Substitutions in a Helical Minibinder Against Lipoprotein LpqH

The binder covers a surface of the mycobacterial lipoprotein LpqH made of β-strands and their adjoining loops, where nonpolar side chains lie among polar and charged ones. The structures and outcomes described here are unverified predictions from a computational model.

Target sequence: MEWGAPVQKRFRNVSAIVLIAASVGACSSTPRAAAPPPGTLPPETAQVTINDHALPETHVVKCIPLGSLTAVTIGDTAAGTKAFISNENALTAKSVDISDLGGFTGGYAENLQGAAEVTLHGYTYTIRGRADGFDTDNPSLRATDTFTIKVAC

Starting binder, 64 residues: MSEEEIKKKLKEIKKYLEENGDDDAAEQLLALMEIAKGSKNSYLLFKIILEYFEKRLRKRRRRR

Computed backbone of the complex, before any changes:
């Protein structure tokens, strides 16, 4: 389980990291890992809610950032979701695909179907909206389901 | 433009990135194409990826 290598090779050599303000001498002030701030998740963690039914958290998460785009996968092709997020102008979801989560299969696509909005708290995206699709066990039964996807990259 | 034409342009962009030593961007482009290929809305996603990389390449040319 690994969404990214530990940062040794990707050490940010930005002098602006001086802003860490790693206050001298505060080494023992956090003897245990602090709880994540409200509204956030630990790294490489996701939680999906379909029609207000919360699904278990998962660590099967992959995030691929490229400039202003971030592609996110949660779960797998049998049961999971894929999202494309852009921050080019405003933080937006370009698409969300849902495969058999909460008995629902469907999607949102900007300017095509559904609706979505995205917020970012720390490193946790919250993608919230409505998707058009169907009941996975009865595909002739069309549905519009709400979704909330929280994912920390 | 068809999905196959978009894929062809993305492969050309990938080759261009490799030839110019931007192997990280080329690998990221390939990973994005693989994710888009498995999506229900693959055409839309390939189009979004193409628009992004074409815009990025235009900015590189203008800085020459």
């Amino acid at each position: 389980m690994e969404w990214g290598a530990p940062v040794q090779k990707r050490f940010r050599n930005v002098s602006a990291i001086v802003l860490i303000a790693a206050s001298v001498g505060a080494c023992s002030s956090t003897p245990r890992a602090a709880a994540p701030p409200p509204g956030t998740l630990p790294p490489e963690t996701a939680q999906v809610t379909i029609n207000d039914h919360a699904l278990p958290e998962t660590h099967v998460v992959k995030c691929i950032p490229l400039g202003s785009l971030t592609a996110v996968t949660i779960g797998d092709t049998a049961a999971g979701t894929k999202a494309f997020i852009s921050n080019e102008n405003a933080l937006t979801a370009k698409s969300v695909d849902i495969s058999d989560l909460g008995g629902f299969t469907g999607g949102y696509a900007e300017n095509l179907q559904g609706a979505a909005e995205v917020t970012l708290h720390g490193y946790t995206y919250t993608i919230r909206g409505r998707a058009d699709g169907f009941d996975t066990d009865n595909p002739s039964l069309r549905a519009t389901d709400t979704f909330t996807i929280k994912v920390a990259c | 433009m068809s999905e196959e034409e978009i894929k062809k342009k993305l492969k050309e962009i990938k080759k261009y990135l490799e030839e110019n030593g931007d192997d990280d961007a080329a690998e990221q482009l390939l990973a994005l194409m693989e994710i888009a290929k498995g999506s229900k809305n693959s055409y839309l996603l390939f189009k979004i990826i193409l628009e992004y990389f074409e815009k990025r390449l235009r900015k590189r040319r203008r800085r020459r």

Each variant is made from the working design, the best one so far, and compared with it. The starting binder fills that role at first, although the model cannot place it reliably on the target.

Under K55G, in the binder's third helix, predicted binding is preserved. Glycine removes a positive charge and generally makes a helix less stable, but neither version has a dependable position on the target, so there are no contacts to compare. K55 stays.

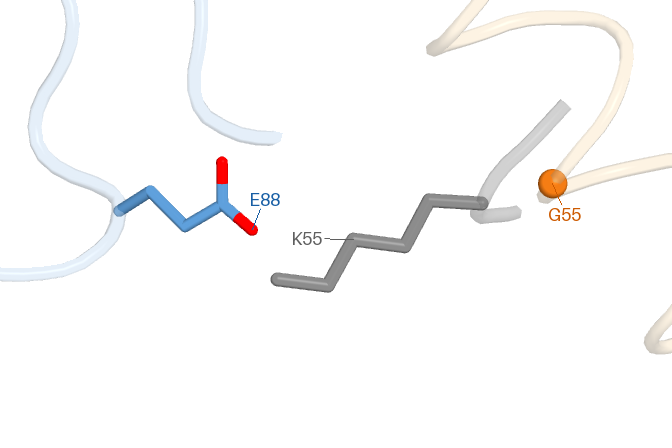
K55G near target E88, with the old side chain in gray, the new one in orange and target residues in blue. Dashes in these pictures mark polar contacts in a single prediction; a bond that most other predictions lack is treated as absent in the text.

With Y52F, also in the third helix, predicted binding comes out about equal to that of the working design. The substitution removes a hydroxyl and keeps the aromatic ring. The binder's placement remains uncertain, and Y52F is not adopted.

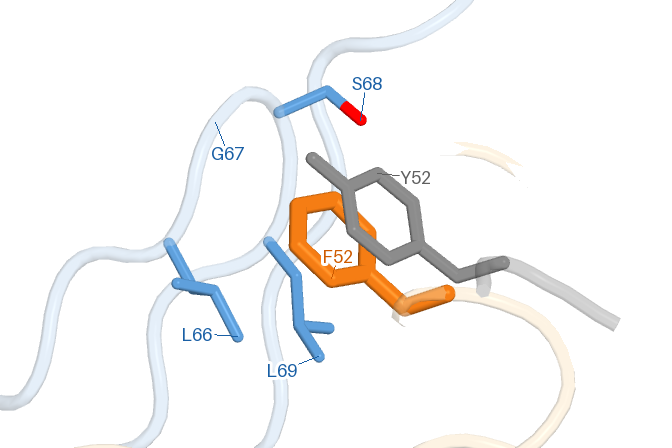
Y52F with target L66, G67, S68 and L69.

Carrying S39R, the binder is predicted to interact more weakly with the target. A small polar residue in the loop between the second and third helices becomes long and positively charged. With no reliable placement for either design, contacts cannot explain the loss, and serine remains.

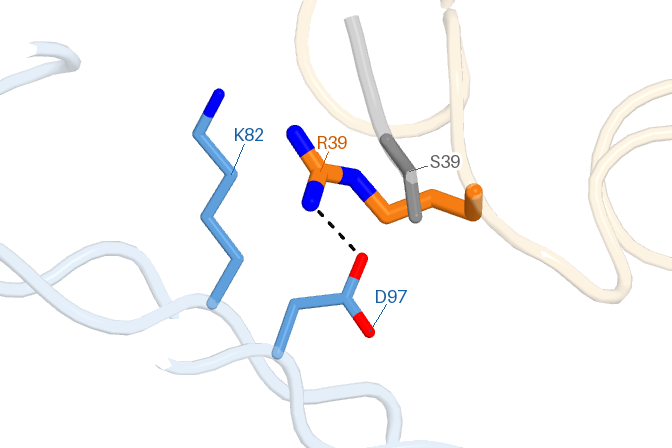
S39R with target K82 and D97.

The predicted effect of Q28F, A31M and G38Y together is unfavorable for binding. All three add bulk to the second helix, yet the binder still finds no settled position. No single substitution can be blamed, and all are discarded.

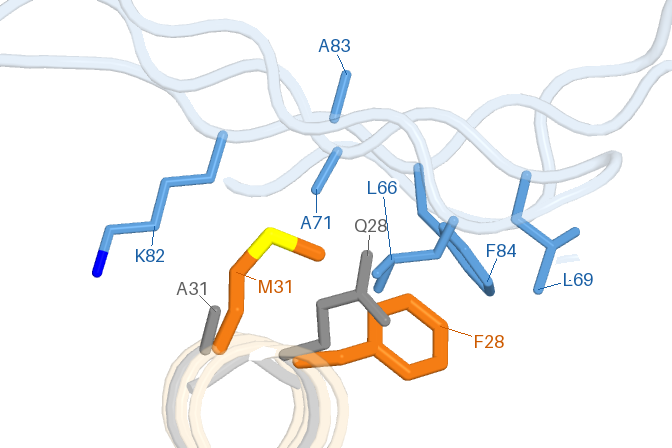
Q28F and A31M with target L66, L69, A71, K82, A83 and F84, the earlier binder overlaid on the variant's pose.

Under Y52E, predicted binding is greatly improved. The binder now takes up a defined position, with E52 lying against target G67, S68 and L69 and hydrogen bonding to both the backbone and the side chain of S68. A carboxylate can accept hydrogen bonds from this loop in a way that neither aromatic residue can match, which may be what fixes the binder in place. The gain comes despite the like charge of target E88 nearby. This variant becomes the working design.

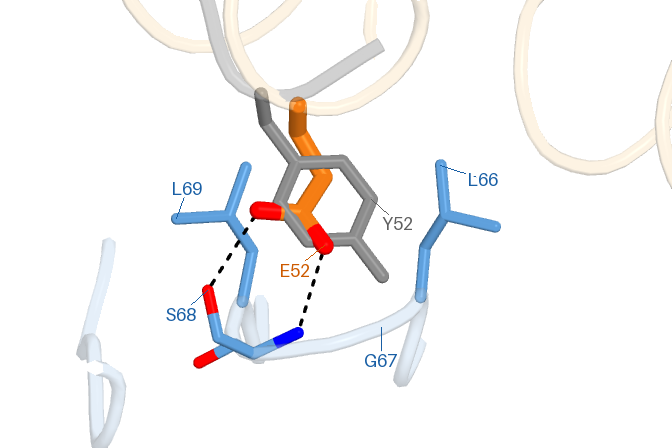
Y52E with target L66, G67, S68 and L69.

With L32F, in the second helix, predicted binding comes out about level. Leucine already rests on the target's nonpolar I64, L66 and F84. Phenylalanine keeps these contacts and also reaches P65, L69, T70 and A71, but the wider reach brings no advantage, perhaps because leucine covers the patch well enough. L32 is retained.

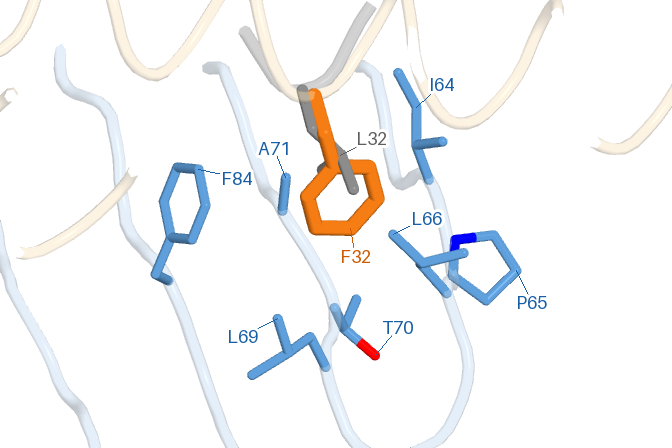
L32F with target I64, P65, L66, L69, T70, A71 and F84.

Carrying L44F, the binder forms a stronger predicted interaction. The leucine, in the third helix, only grazes target K94, A109 and L112, whereas phenylalanine sits firmly against all three. The larger ring probably fills space that leucine leaves open, outweighing a lost contact between binder I48 and target L69. L44F is carried forward.

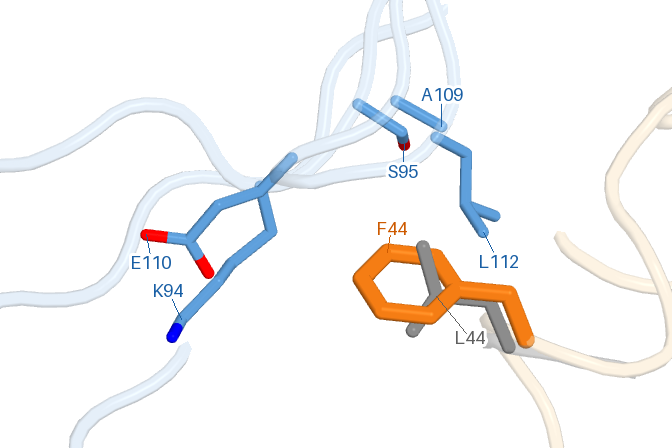
L44F with target K94, S95, A109, E110 and L112.

The predicted effect of I35Q, in the second helix, is unfavorable. Isoleucine lies against target T73, K82 and F84. Glutamine still meets K82 and F84, reaches A71, and hydrogen bonds to T73 and the backbone of V72. Burying an amide costs its interactions with water, and the new bonds apparently do not make up for that and for the loss of a nonpolar side chain. I35 stays.

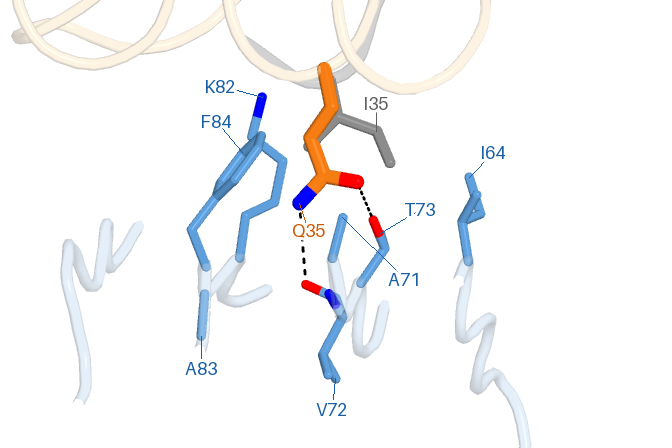
I35Q with target I64, A71, V72, T73, K82, A83 and F84.

Under S39R, now made in a binder with a defined position, predicted binding is impaired. Serine hydrogen bonds to target D97. Arginine touches D97 without that bond and brings its positive charge close to target K82. Binder I48 regains target L69, but L32 loses A71 and F84, and F44 loses K94. Repulsion and disturbed packing are plausible causes, and the substitution is rejected.

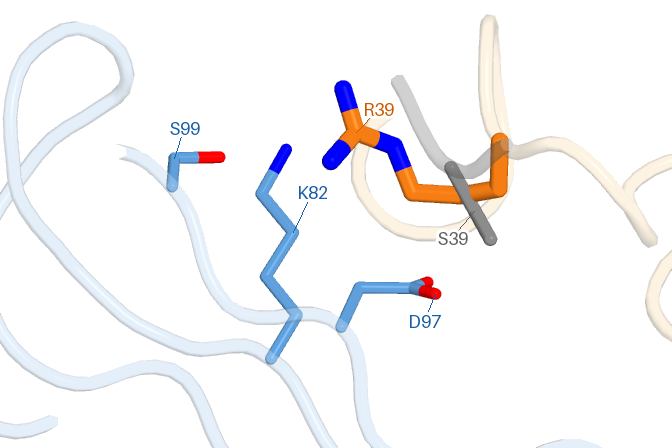
S39R with target K82, D97 and S99.

With K40S and I48V, predicted binding comes out stronger. In the binder's loop, residue 40 keeps its backbone hydrogen bond to target D97, and the serine hydroxyl adds another. In the third helix, V48 meets target L69, whereas I48 lay against K94. A short hydrogen bond donor suits an aspartate and valine suits a leucine, so either change could contribute. Both enter the working design.

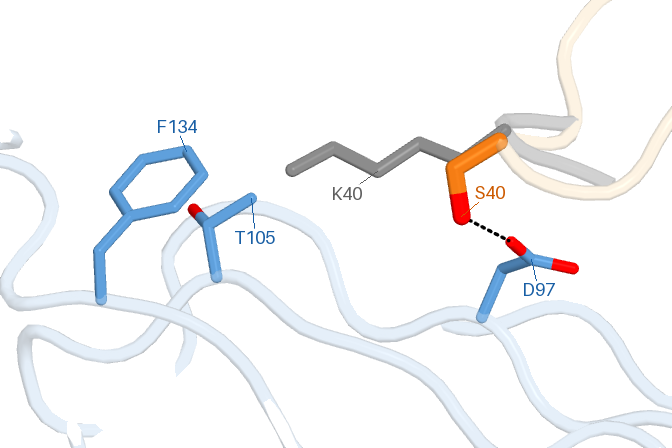
K40S with target D97, T105 and F134.

Carrying I49V, the binder has a weaker predicted interaction with the target. Isoleucine, in the third helix, rests on target F84, while valine, one carbon smaller, only brushes F84 and L69. In this setting the shorter side chain seems unable to maintain close contact, and I49 is kept.

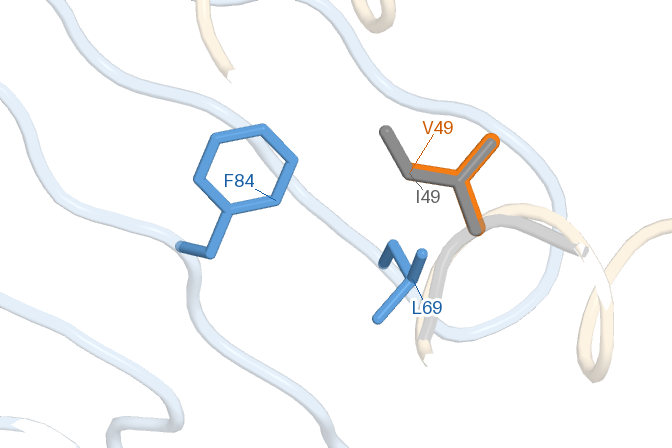
I49V with target L69 and F84.

The predicted effect of Q28N, in the second helix, is favorable. Both residues contact target I64, but asparagine also hydrogen bonds to the backbone of P65. Shortening the side chain likely puts the amide at a suitable distance from that backbone carbonyl. Q28N is adopted.

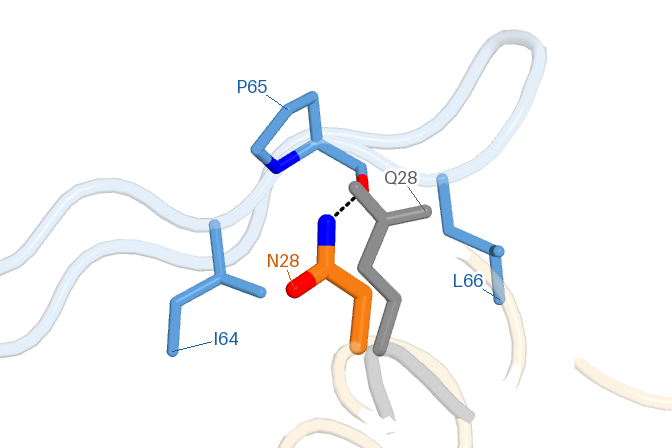
Q28N with target I64, P65 and L66.

Under I35H, F44Q and I49Q together, predicted binding is severely impaired, and the model can no longer position the binder reliably. In the working design, I35 meets target T73, K82 and F84, F44 meets K94, A109 and L112, and I49 meets F84. Making all three polar probably removes much of the hydrophobic basis of the interface, although their separate shares are unknown. None is kept.

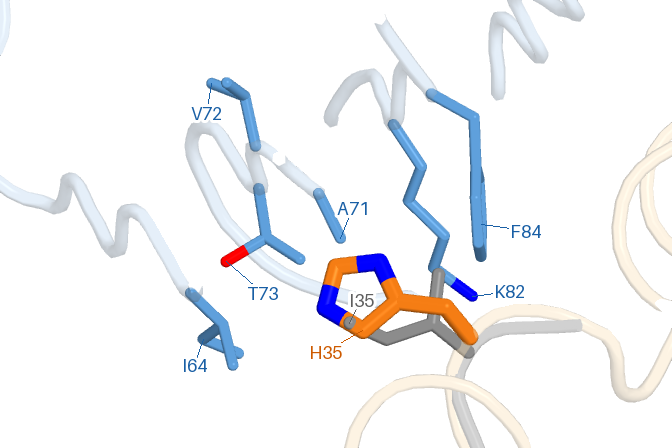
I35H with target I64, A71, V72, T73, K82 and F84, the variant overlaid on the working design's pose.

With S39M, L45N and F53M, predicted binding comes out stronger. M39 gives up serine's hydrogen bond to target D97 and lies across K82, F84 and D97, without the charge that arginine brought. In the third helix, N45 replaces leucine's contacts with target F84 and S95 by a hydrogen bond to S95, and M53 touches target L66 as phenylalanine did. Elsewhere, binder F44 gains S95 and E110 and V48 gains K94, while N41 loses A109. The improvement belongs to the set, and all three are carried forward.

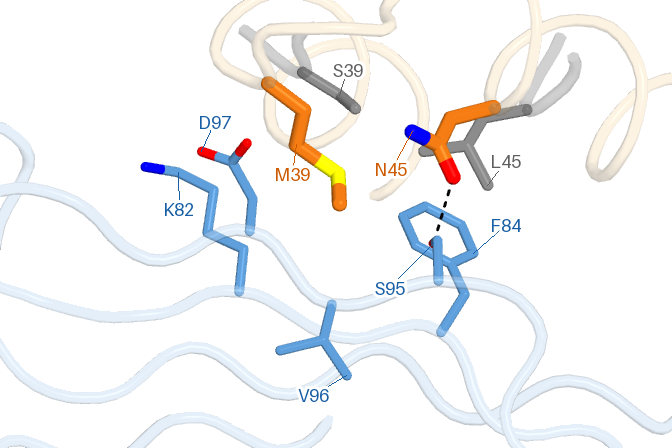
S39M and L45N with target K82, F84, S95, V96 and D97.

Carrying A25G, the binder forms a predicted interaction that matches that of the working design. Alanine and glycine both make only glancing contact with target L66, so this second-helix position appears peripheral. A new contact between binder R56 and target G67 brings no evident benefit, and A25 stays.

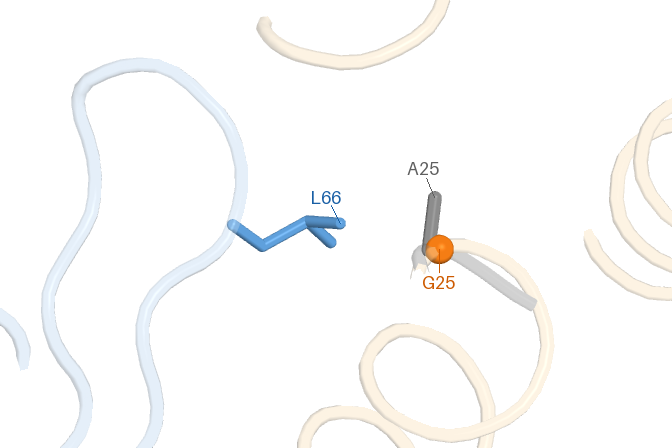
A25G with target L66.

The predicted effect of I49V in the current working design is neutral. This time valine holds the contact with target F84, as isoleucine does. The intervening substitutions may seat the helix a little differently, showing how the cost of a small truncation can depend on its surroundings. I49 is retained.

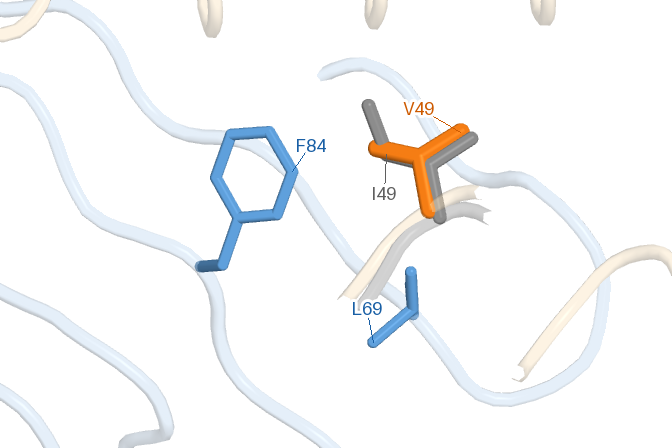
I49V with target L69 and F84.

Under the reversion M39S, predicted binding is preserved. Serine gives up methionine's contacts with target K82 and F84 but recovers its hydrogen bond to D97. Binder S40 loses both of its bonds to D97, while the backbones of I35 and K37 bond to target K82, and I35 reaches A71. The loop seems to have two comparable arrangements, which suggests that methionine was not essential to the earlier three-part gain. M39 stays.

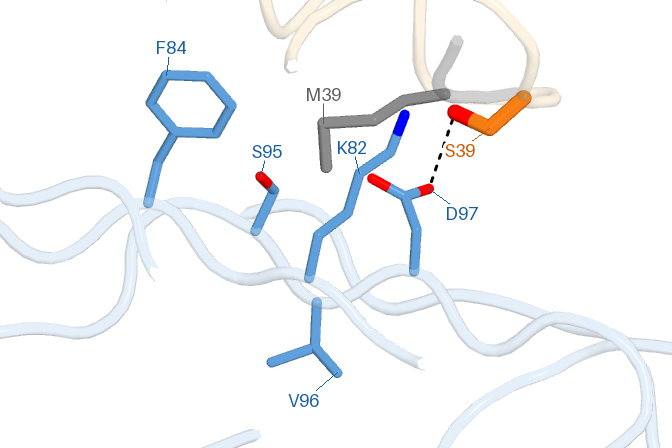
M39S with target K82, F84, S95, V96 and D97.

With A31D and M53A, predicted binding comes out about equal. D31, in the second helix, touches target I64 as alanine did, while A53 has no lasting contact in place of methionine's with L66. Binder E52 now reaches target L66 and N41 hydrogen bonds to Q113, but L32 loses L69 and K55 loses E88. These gains and losses may offset one another, and neither substitution is adopted.

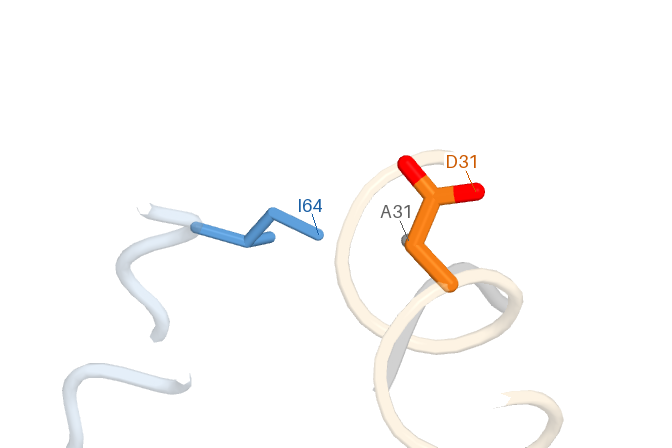
A31D with target I64.

The best design overall carries Q28N, S39M, K40S, L44F, L45N, I48V, Y52E and F53M. It has a confidently modelled interface, and its predicted binding is far better than that of the starting binder.

Final sequence: MSEEEIKKKLKEIKKYLEENGDDDAAENLLALMEIAKGMSNSYFNFKVILEEMEKRLRKRRRRR

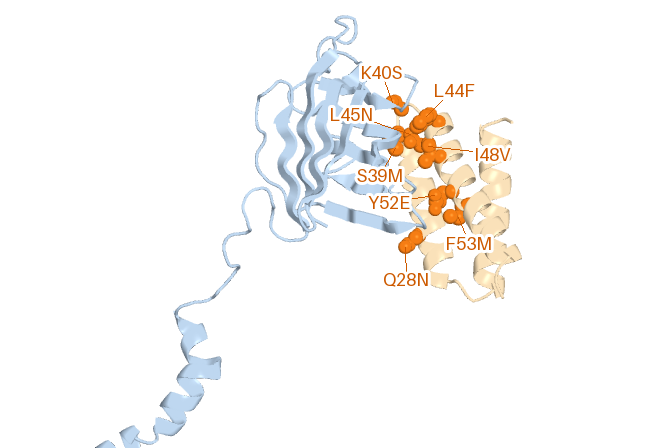
The final complex, with the target in pale blue, the binder in pale orange and side chains that differ from the start as orange spheres.

On this target, the predictions favor a nonpolar center bordered by well-placed hydrogen bonds. Binder L32, I35 and I49 gather around target F84, with L29, L32 and M53 covering L66, and V48 meeting L69 and K94. Position 44, beside target A109, does better with phenylalanine than with leucine, whereas extra bulk at 32 adds nothing. Around this center, the model favors glutamate at 52 for the loop at target S68, the largest single gain, and asparagine at 28 for the backbone of P65. Serine at 40 bonds to target D97 and asparagine at 45 to S95, although each was introduced only alongside other substitutions. Binder K55 forms a salt bridge with target E88, a contact of unproven value.

Position 39 accepts serine or methionine, and positions 25, 31 and 53 appear tolerant of the changes tried. The predictions disfavor arginine at 39, close to target K82, as well as glutamine at 35 and the joint replacement of 35, 44 and 49 with polar residues. Isoleucine is the safer choice at 49, where valine is at best its equal.